Substitutions in a minibinder against a Sel1 repeat protein

The target was a Sel1 repeat protein from Chromatiaceae.

Target sequence: MPTIHFKTAMAITGFSRATLWRRIKDHPGTSETLGKPKGLRHTRIDLDSALAWAGLMLEDEDRALIPAADAGDAAAQLELGLLFLALTQPECAAHWLHLAAAQEDADAMQWLGKLSARGEGVEQDETKAIEWIKKAAEHGHVIARRQVAELGL

Starting binder sequence: MTIEEVFALYYSIFEEEKSYEPAIELLKMLKKSDDPEFQELFKEFKKDAKVYFIRIGKEEELEKI

The two are predicted to dock like this:
């Protein structure tokens, strides 16, 4: 039974921290905690439980993205972000795309540019959109490079 | 077709949201090209279009190419 970090469970369910804690409390045995630092805990949540609570019915290939993204795989973070866009959950998508972009994934940067321009899952912000497109172009993204050239950026 | 015309056509297909078939035809044309730049655009546009094709329930059509 794969488990995921508490923060990852929030990022795939869209639940608030309070809601997720309530689900854990109401369903004993769906989580485990290792170590006891004050504040944030190293709580891991059963993946199948988190998916069930969110009503997410994922095929095996899509489901497998979640443990990989939780472990920090940038390609999996990108693909998971795109999955949430396809599921019309752009707030969740933006989370995963930001993590992939922080690892310099140029496709994620390009998508964040699109989301920022449209206000999809993030605040609409044309300046931020341009910044993302420029970053994607700097990292060799073919489409972003053409956008920079066409816009005189 | 020039690179500029390819980009303009690609964006117009998704901006207008009319039908998916012109996107498929553009992707097929790019894939068949001997031009390395068109081959690169095929790969990038196919990745970019995947979200749209999943949303409209036509992922299979995209995967065929």
């Amino acid at each position: 039974m794969p488990t995921i970090h508490f923060k990852t469970a929030m990022a795939i369910t869209g639940f608030s921290r309070a809601t997720l804690w309530r689900r854990i409390k109401d369903h004993p045995g769906t989580s485990e905690t290792l170590g006891k630092p004050k504040g944030l805990r190293h709580t891991r949540i059963d993946l199948d439980s988190a998916l069930a609570w969110a009503g997410l019915m994922l095929e095996d290939e899509d489901r497998a993205l979640i443990p990989a993204a939780d472990a920090g795989d940038a390609a999996a973070q990108l693909e998971l972000g795109l999955l949430f866009l396809a599921l019309t959950q752009p707030e969740c998508a933006a989370h995963w795309l930001h993590l992939a972009a922080a690892q310099e994934d140029a496709d994620a940067m390009q998508w964040l540019g699109k989301l920022s321009a449209r206000g999809e899952g993030v605040e609409q912000d044309e300046t931020k959109a341009i910044e993302w497109i420029k970053k994607a172009a700097e990292h060799g993204h073919v489409i972003a490079r053409r956008q920079v050239a066409e816009l005189g950026l | 077709m020039t690179i500029e015309e390819v980009f303009a056509l690609y964006y117009s297909i998704f901006e207008e949201e009319k039908s998916y078939e012109p996107a498929i035809e553009l992707l097929k044309m790019l894939k068949k090209s001997d031009d390395p730049e068109f081959q690169e655009l095929f790969k990038e546009f196919k990745k970019d279009a995947k979200v749209y094709f999943i949303r409209i329930g036509k992922e299979e059509e995209l995967e065929k190419i």

All structures and effects on binding described here were predicted by computer, not measured at the bench.

The first variant, p.Glu40Gln/p.Asp48His in the binder's third helix, came out far ahead of the starting design in the prediction. Residue 40 stayed against target Val142, while His48 replaced the aspartate's salt bridge to target Lys114 with a hydrogen bond and left Ile143. Binder Glu37 and Leu41 settled onto Val142, and binder Glu44 met target His141 and was no longer close to the like-charged Asp107. The helix may have seated better with less negative charge, though neither substitution can be credited alone. The pair became the running best.

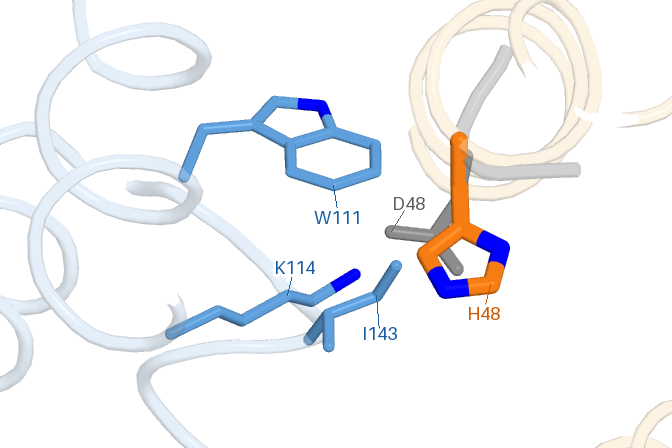
Binder p.Asp48His near target Trp111, Lys114 and Ile143, with the old side chain gray, the new one orange and target residues blue. Here and below, any dashes link polar atoms that lie close in one sampled model; the text follows the consensus of the predictions, so the two can differ.

In the same helix, p.Phe45Tyr was predicted to be deleterious. Both rings rested on target Ile143, so the contacts showed no obvious loss, but the added hydroxyl may have been awkward in nonpolar surroundings.

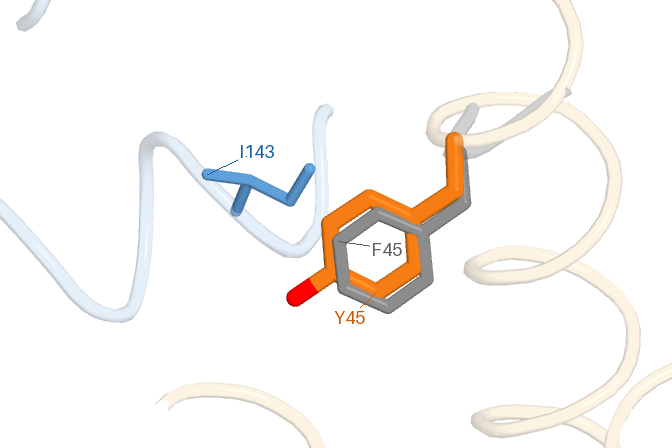
Binder p.Phe45Tyr beside target Ile143.

The first-helix substitution p.Glu15Asp was neutral in silico. Neither acid made a stable contact with the target in this pose, and Glu15 stayed.

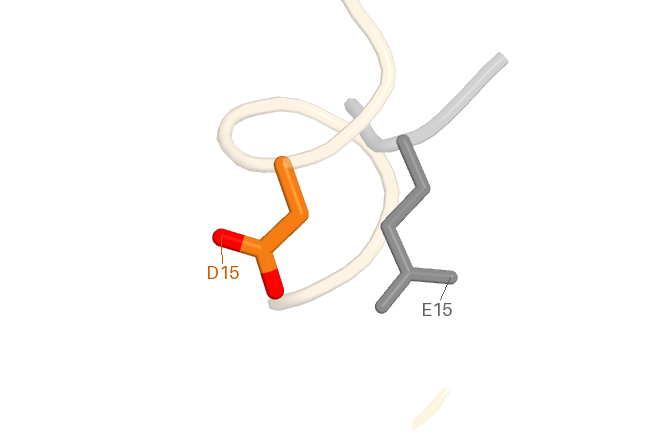
Binder p.Glu15Asp, with no target residue near enough to draw.

With p.Arg55Gln, in the third helix, predicted binding was essentially unchanged. Glutamine still lay against target Ala86 but lacked the arginine's hydrogen bonds to the backbone of Leu85 and Ala86, suggesting that these added little here. Arg55 was retained.

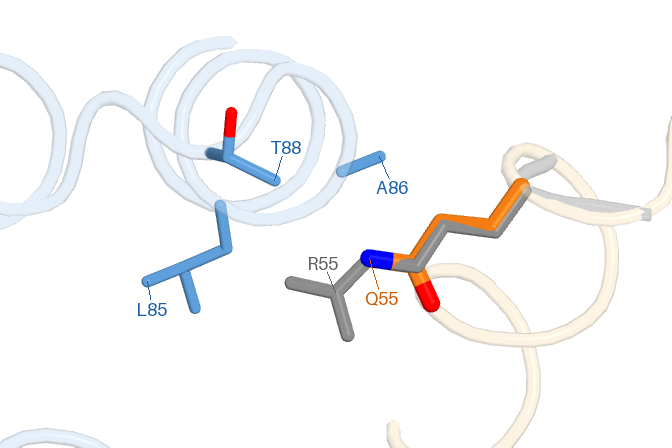
Binder p.Arg55Gln with target Leu85, Ala86 and Thr88.

The variant p.Glu44Ser underperformed badly in silico. From the third helix, Glu44 had hydrogen-bonded to target His141 and to the backbone of Val142 and Ile143, while packing against those same residues. Serine kept only the Ile143 packing, and binder Glu37, Lys47 and Lys50 also lost contacts. It was probably too short to hold the site where this target loop turns into a helix.

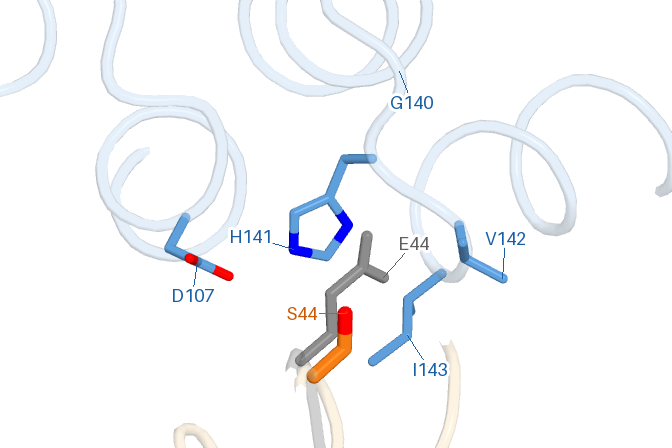
Binder p.Glu44Ser with target Asp107, Gly140, His141, Val142 and Ile143.

Combining p.Gln40Glu/p.Glu44Gln gave a much poorer predicted binder. Glu40 still touched target Val142, and Gln44 preserved the backbone hydrogen bonds, but the bond to His141 and the packing on Ile143 disappeared, as did binder Glu37's contact with Val142. A carboxylate may suit the start of a helix better than an amide does, although the restored charge at binder position 40 could share the blame.

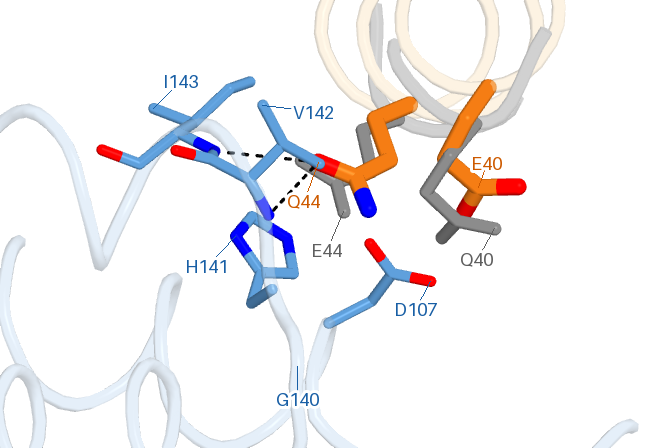
Binder p.Gln40Glu/p.Glu44Gln with target Asp107, Gly140, His141, Val142 and Ile143.

Also in the third helix, p.Leu41Met was expected to hurt. Leucine had lain against both Val142 and Ile143 of the target, whereas methionine touched only Val142, and binder Lys50 lost its packing on target Glu79. The branched side chain may have fitted this hydrophobic patch more closely.

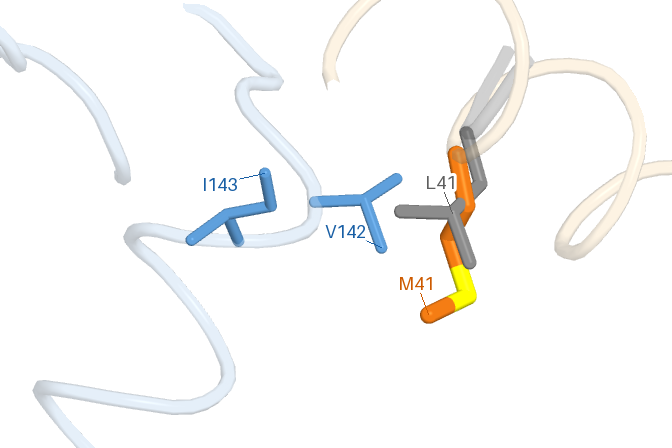
Binder p.Leu41Met beside target Val142 and Ile143.

The prediction put p.Tyr11Leu, in the first helix, behind the running best. Tyrosine had only grazed target Ile143, and leucine made no consistent contact. So small a difference hardly explained the result, and the ring may also have supported the binder's own fold.

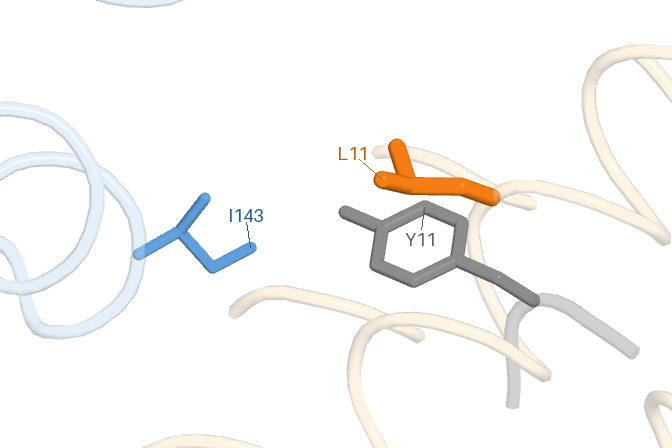
Binder p.Tyr11Leu near target Ile143.

One turn earlier, p.Phe7Met was predicted to be neutral. Methionine packed on target Ile143 and Arg146 as phenylalanine had, so an aromatic ring seemed dispensable. Binder Ile3 gained packing on Arg146 and binder Glu37 a salt bridge to it, without a net advantage, and Phe7 stayed.

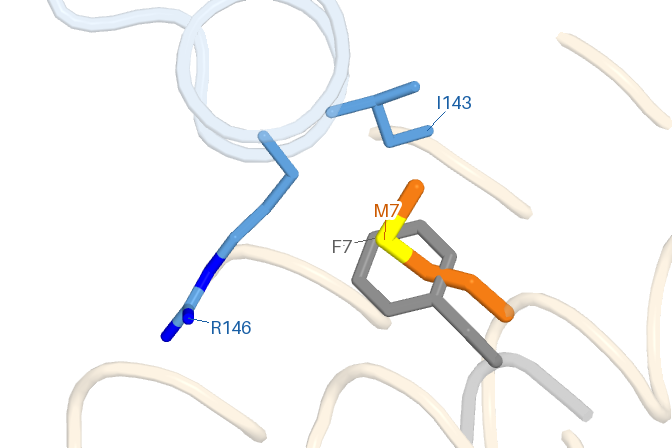
Binder p.Phe7Met with target Ile143 and Arg146.

The charge reversal p.Glu44Arg was predicted to be strongly deleterious. The complex could not be modelled with confidence, leaving no new contacts to interpret. A long, positive hydrogen-bond donor was presumably a poor match for the backbone amides of target Val142 and Ile143, where glutamate had been bound.

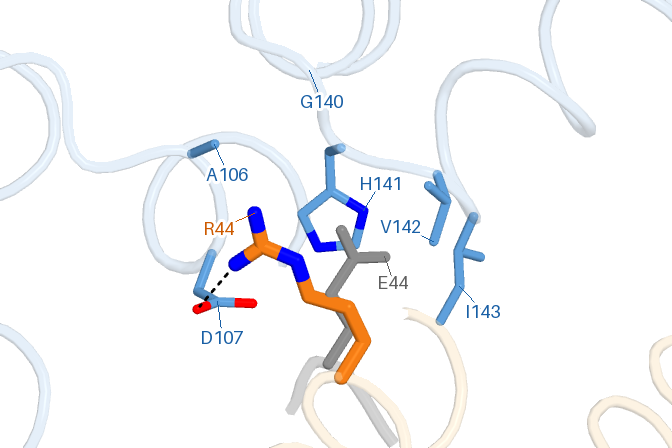
Binder p.Glu44Arg with target Ala106, Asp107, Gly140, His141, Val142 and Ile143.

The pair p.Phe7Tyr/p.Gln40His fell far behind in the prediction. Phe7 had packed on target Ile143 and Arg146, and Gln40 on Val142, but the variant had no reliable placement on the target. Either the extra hydroxyl or the new imidazole might have disturbed this patch.

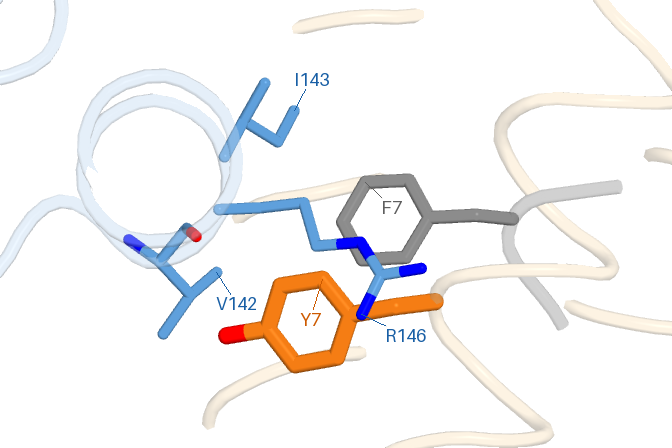
Binder p.Phe7Tyr with target Val142, Ile143 and Arg146.

Near the start of the first helix, p.Glu4Val made a poorer predicted binder. Glutamate had only brushed target Arg146, and valine had no lasting contact. The loss may have reflected weaker attraction to that arginine, or valine's lower preference for helices.

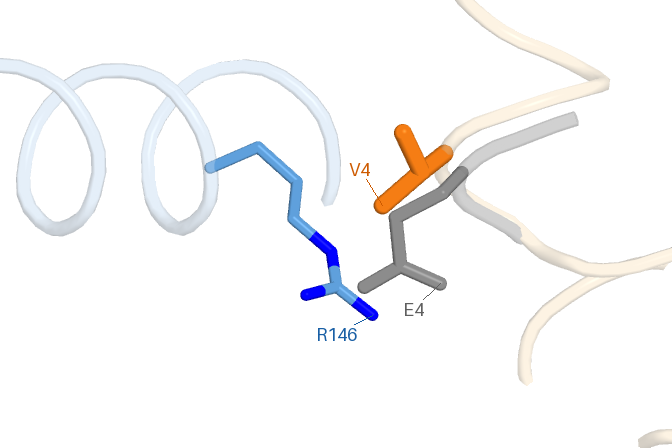
Binder p.Glu4Val near target Arg146.

Together, p.Phe7Glu/p.Lys50Tyr were expected to hurt severely, and the binder's position became uncertain. One substitution put a charge where phenylalanine had covered target Ile143, and the other removed a third-helix lysine that had formed a salt bridge with target Glu79. Either could have been costly.

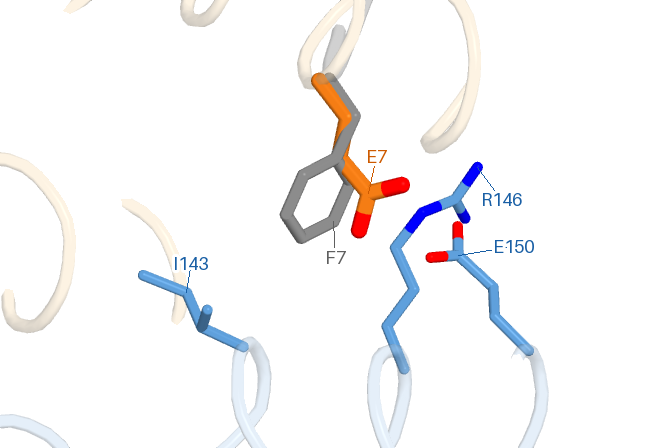
Binder p.Phe7Glu, with the variant superposed on the earlier design's pose, near target Ile143, Arg146 and Glu150.

The third-helix variant p.Lys47Thr outperformed the running best in silico. Lysine had packed on target Leu78 and Asp107 and formed a salt bridge with the latter, while threonine kept only the packing on Asp107. Those losses did not explain the gain, although a shorter side chain may have been easier to accommodate between the proteins. Thr47 was carried forward.

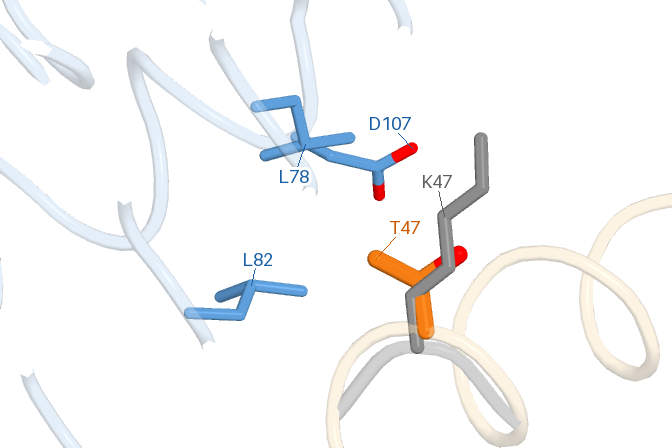
Binder p.Lys47Thr with target Leu78, Leu82 and Asp107.

In the fourth helix, p.Glu61Leu was predicted to be beneficial. Neither residue made a steady contact with the target, yet the interface shifted. Binder Glu15 gained salt bridges to target Lys114 and Arg118, and Thr47 reached target Leu82. Meanwhile, binder His48 lost its hydrogen bond to Lys114, and Lys50 its packing on target Glu79 and Leu82. The effect was presumably indirect, perhaps through the packing of the binder's own helices. Leu61 joined the running best.

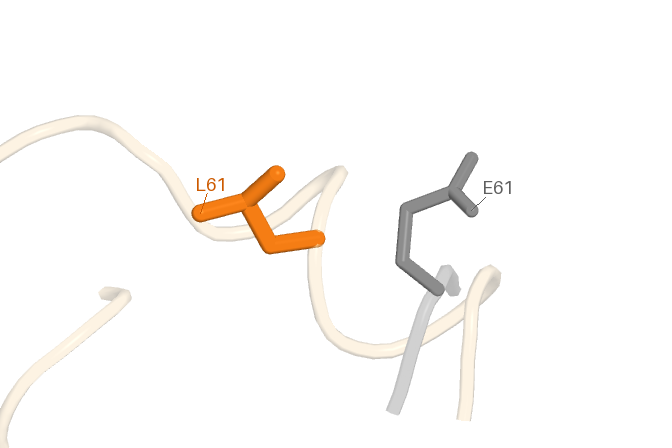
Binder p.Glu61Leu, with no target residue within drawing range.

Against this design, p.His48Ile underperformed by a wide margin in silico. Histidine had by then been hydrogen-bonded to target Gln110 and packed on Trp111. Isoleucine kept only the packing, and binder Tyr11 lost a hydrogen bond to target Glu150. Hydrophobic contact alone was apparently insufficient beside these polar target groups.

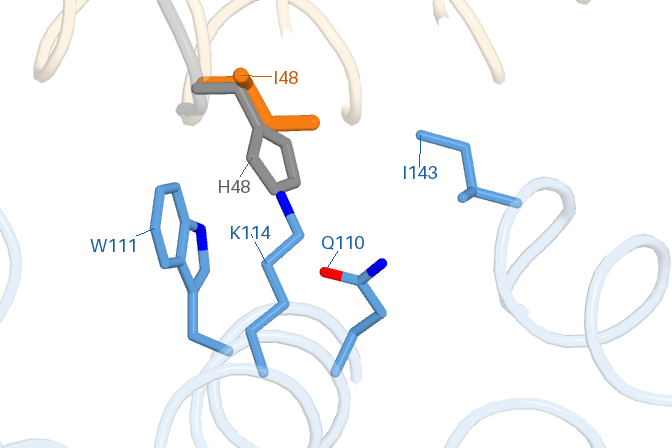
Binder p.His48Ile with target Gln110, Trp111, Lys114 and Ile143.

The variant p.Leu41Tyr/p.Arg55Trp was a far poorer predicted binder, with no trustworthy model of the complex. Leu41 had packed on target Val142, while Arg55 had lain on Ala86, hydrogen-bonded to the Leu85 backbone and formed a salt bridge with Glu120. Bulky rings might have crowded either end of the third helix, but their effects could not be separated.

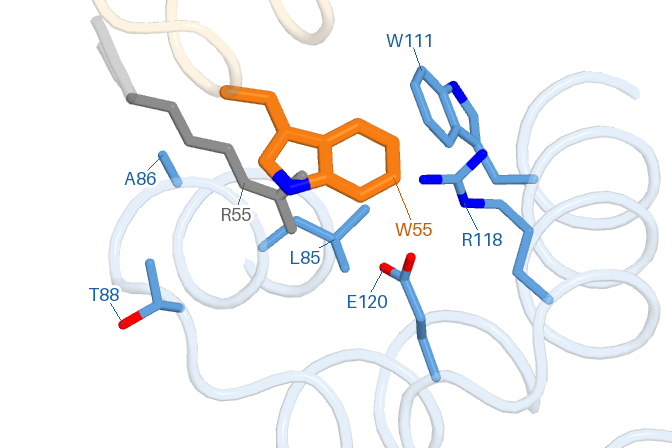
Binder p.Arg55Trp with target Leu85, Ala86, Thr88, Trp111, Arg118 and Glu120.

For p.Phe7Tyr/p.Lys50His, the prediction was strongly deleterious. Tyr7 kept target Ile143 but lost Arg146, and His50 traded the salt bridge with target Glu79 for a hydrogen bond to Asp62. The links from binder Tyr11 to target Glu150 and from binder Arg55 to target Glu120 also vanished. Both variants containing Tyr7 had thus fared poorly, which cast suspicion on the hydroxyl, but each carried another substitution.

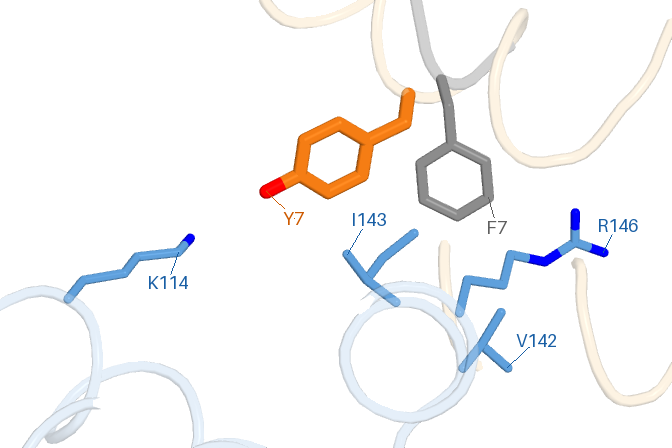
Binder p.Phe7Tyr with target Lys114, Val142, Ile143 and Arg146.

The best design overall carried p.Glu40Gln/p.Lys47Thr/p.Asp48His/p.Glu61Leu. It came out far ahead of the start in the prediction, and its interface was modelled with confidence.

Final binder sequence: MTIEEVFALYYSIFEEEKSYEPAIELLKMLKKSDDPEFQQLFKEFKTHAKVYFIRIGKEELLEKI

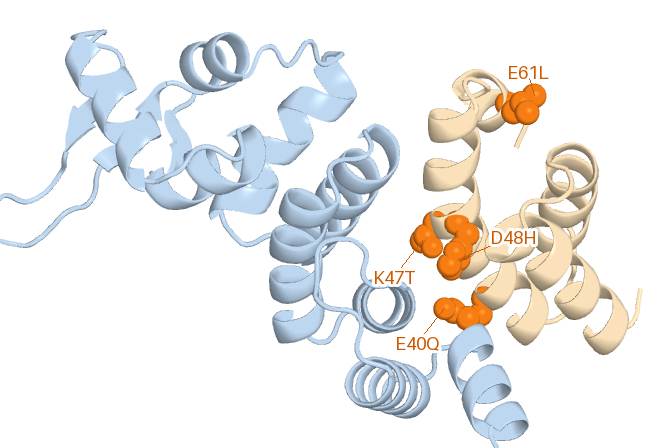
The final complex, with the target pale blue, the binder pale orange and side chains that differ from the start as orange spheres.

For this target, the predictions favored a binder whose third helix carried most of the interface, supported by the first. The clearest preference was for glutamate at binder position 44, accepting hydrogen bonds from target His141 and the backbone of Val142 and Ile143. Around it, the Val142 and Ile143 patch suited nonpolar side chains, with leucine at binder position 41, phenylalanine at 45, and phenylalanine or methionine at 7. Gln40 also lay there, though its benefit was never isolated.

Farther along, the models favored histidine at binder position 48, able both to pack on target Trp111 and to hydrogen-bond, and threonine over lysine at 47, where it finally hydrogen-bonded to Trp111. Binder Val51 and Ile54, never varied, covered the hydrophobic surface around target Leu82, Leu85 and Ala86. Complementary charges lined the edges, with binder Glu4 at target Arg146, Glu15 at Lys114 and Arg118, Lys50 at Glu79, and Arg55 at Glu120, although Asp15 and Gln55 had been tolerated in an earlier design. Tyrosine was preferred at binder position 11, near target Glu150, and leucine at 61, away from the interface.

The predictions argued against shortening Glu44 or reversing its charge, and against Ile48, Tyr45, Met41, Leu11 and Val4 in the binder. More tentatively, because these came only in pairs, they disfavored Gln44, tyrosine or glutamate at position 7, histidine at 40, replacing Lys50, and large aromatics at 41 and 55.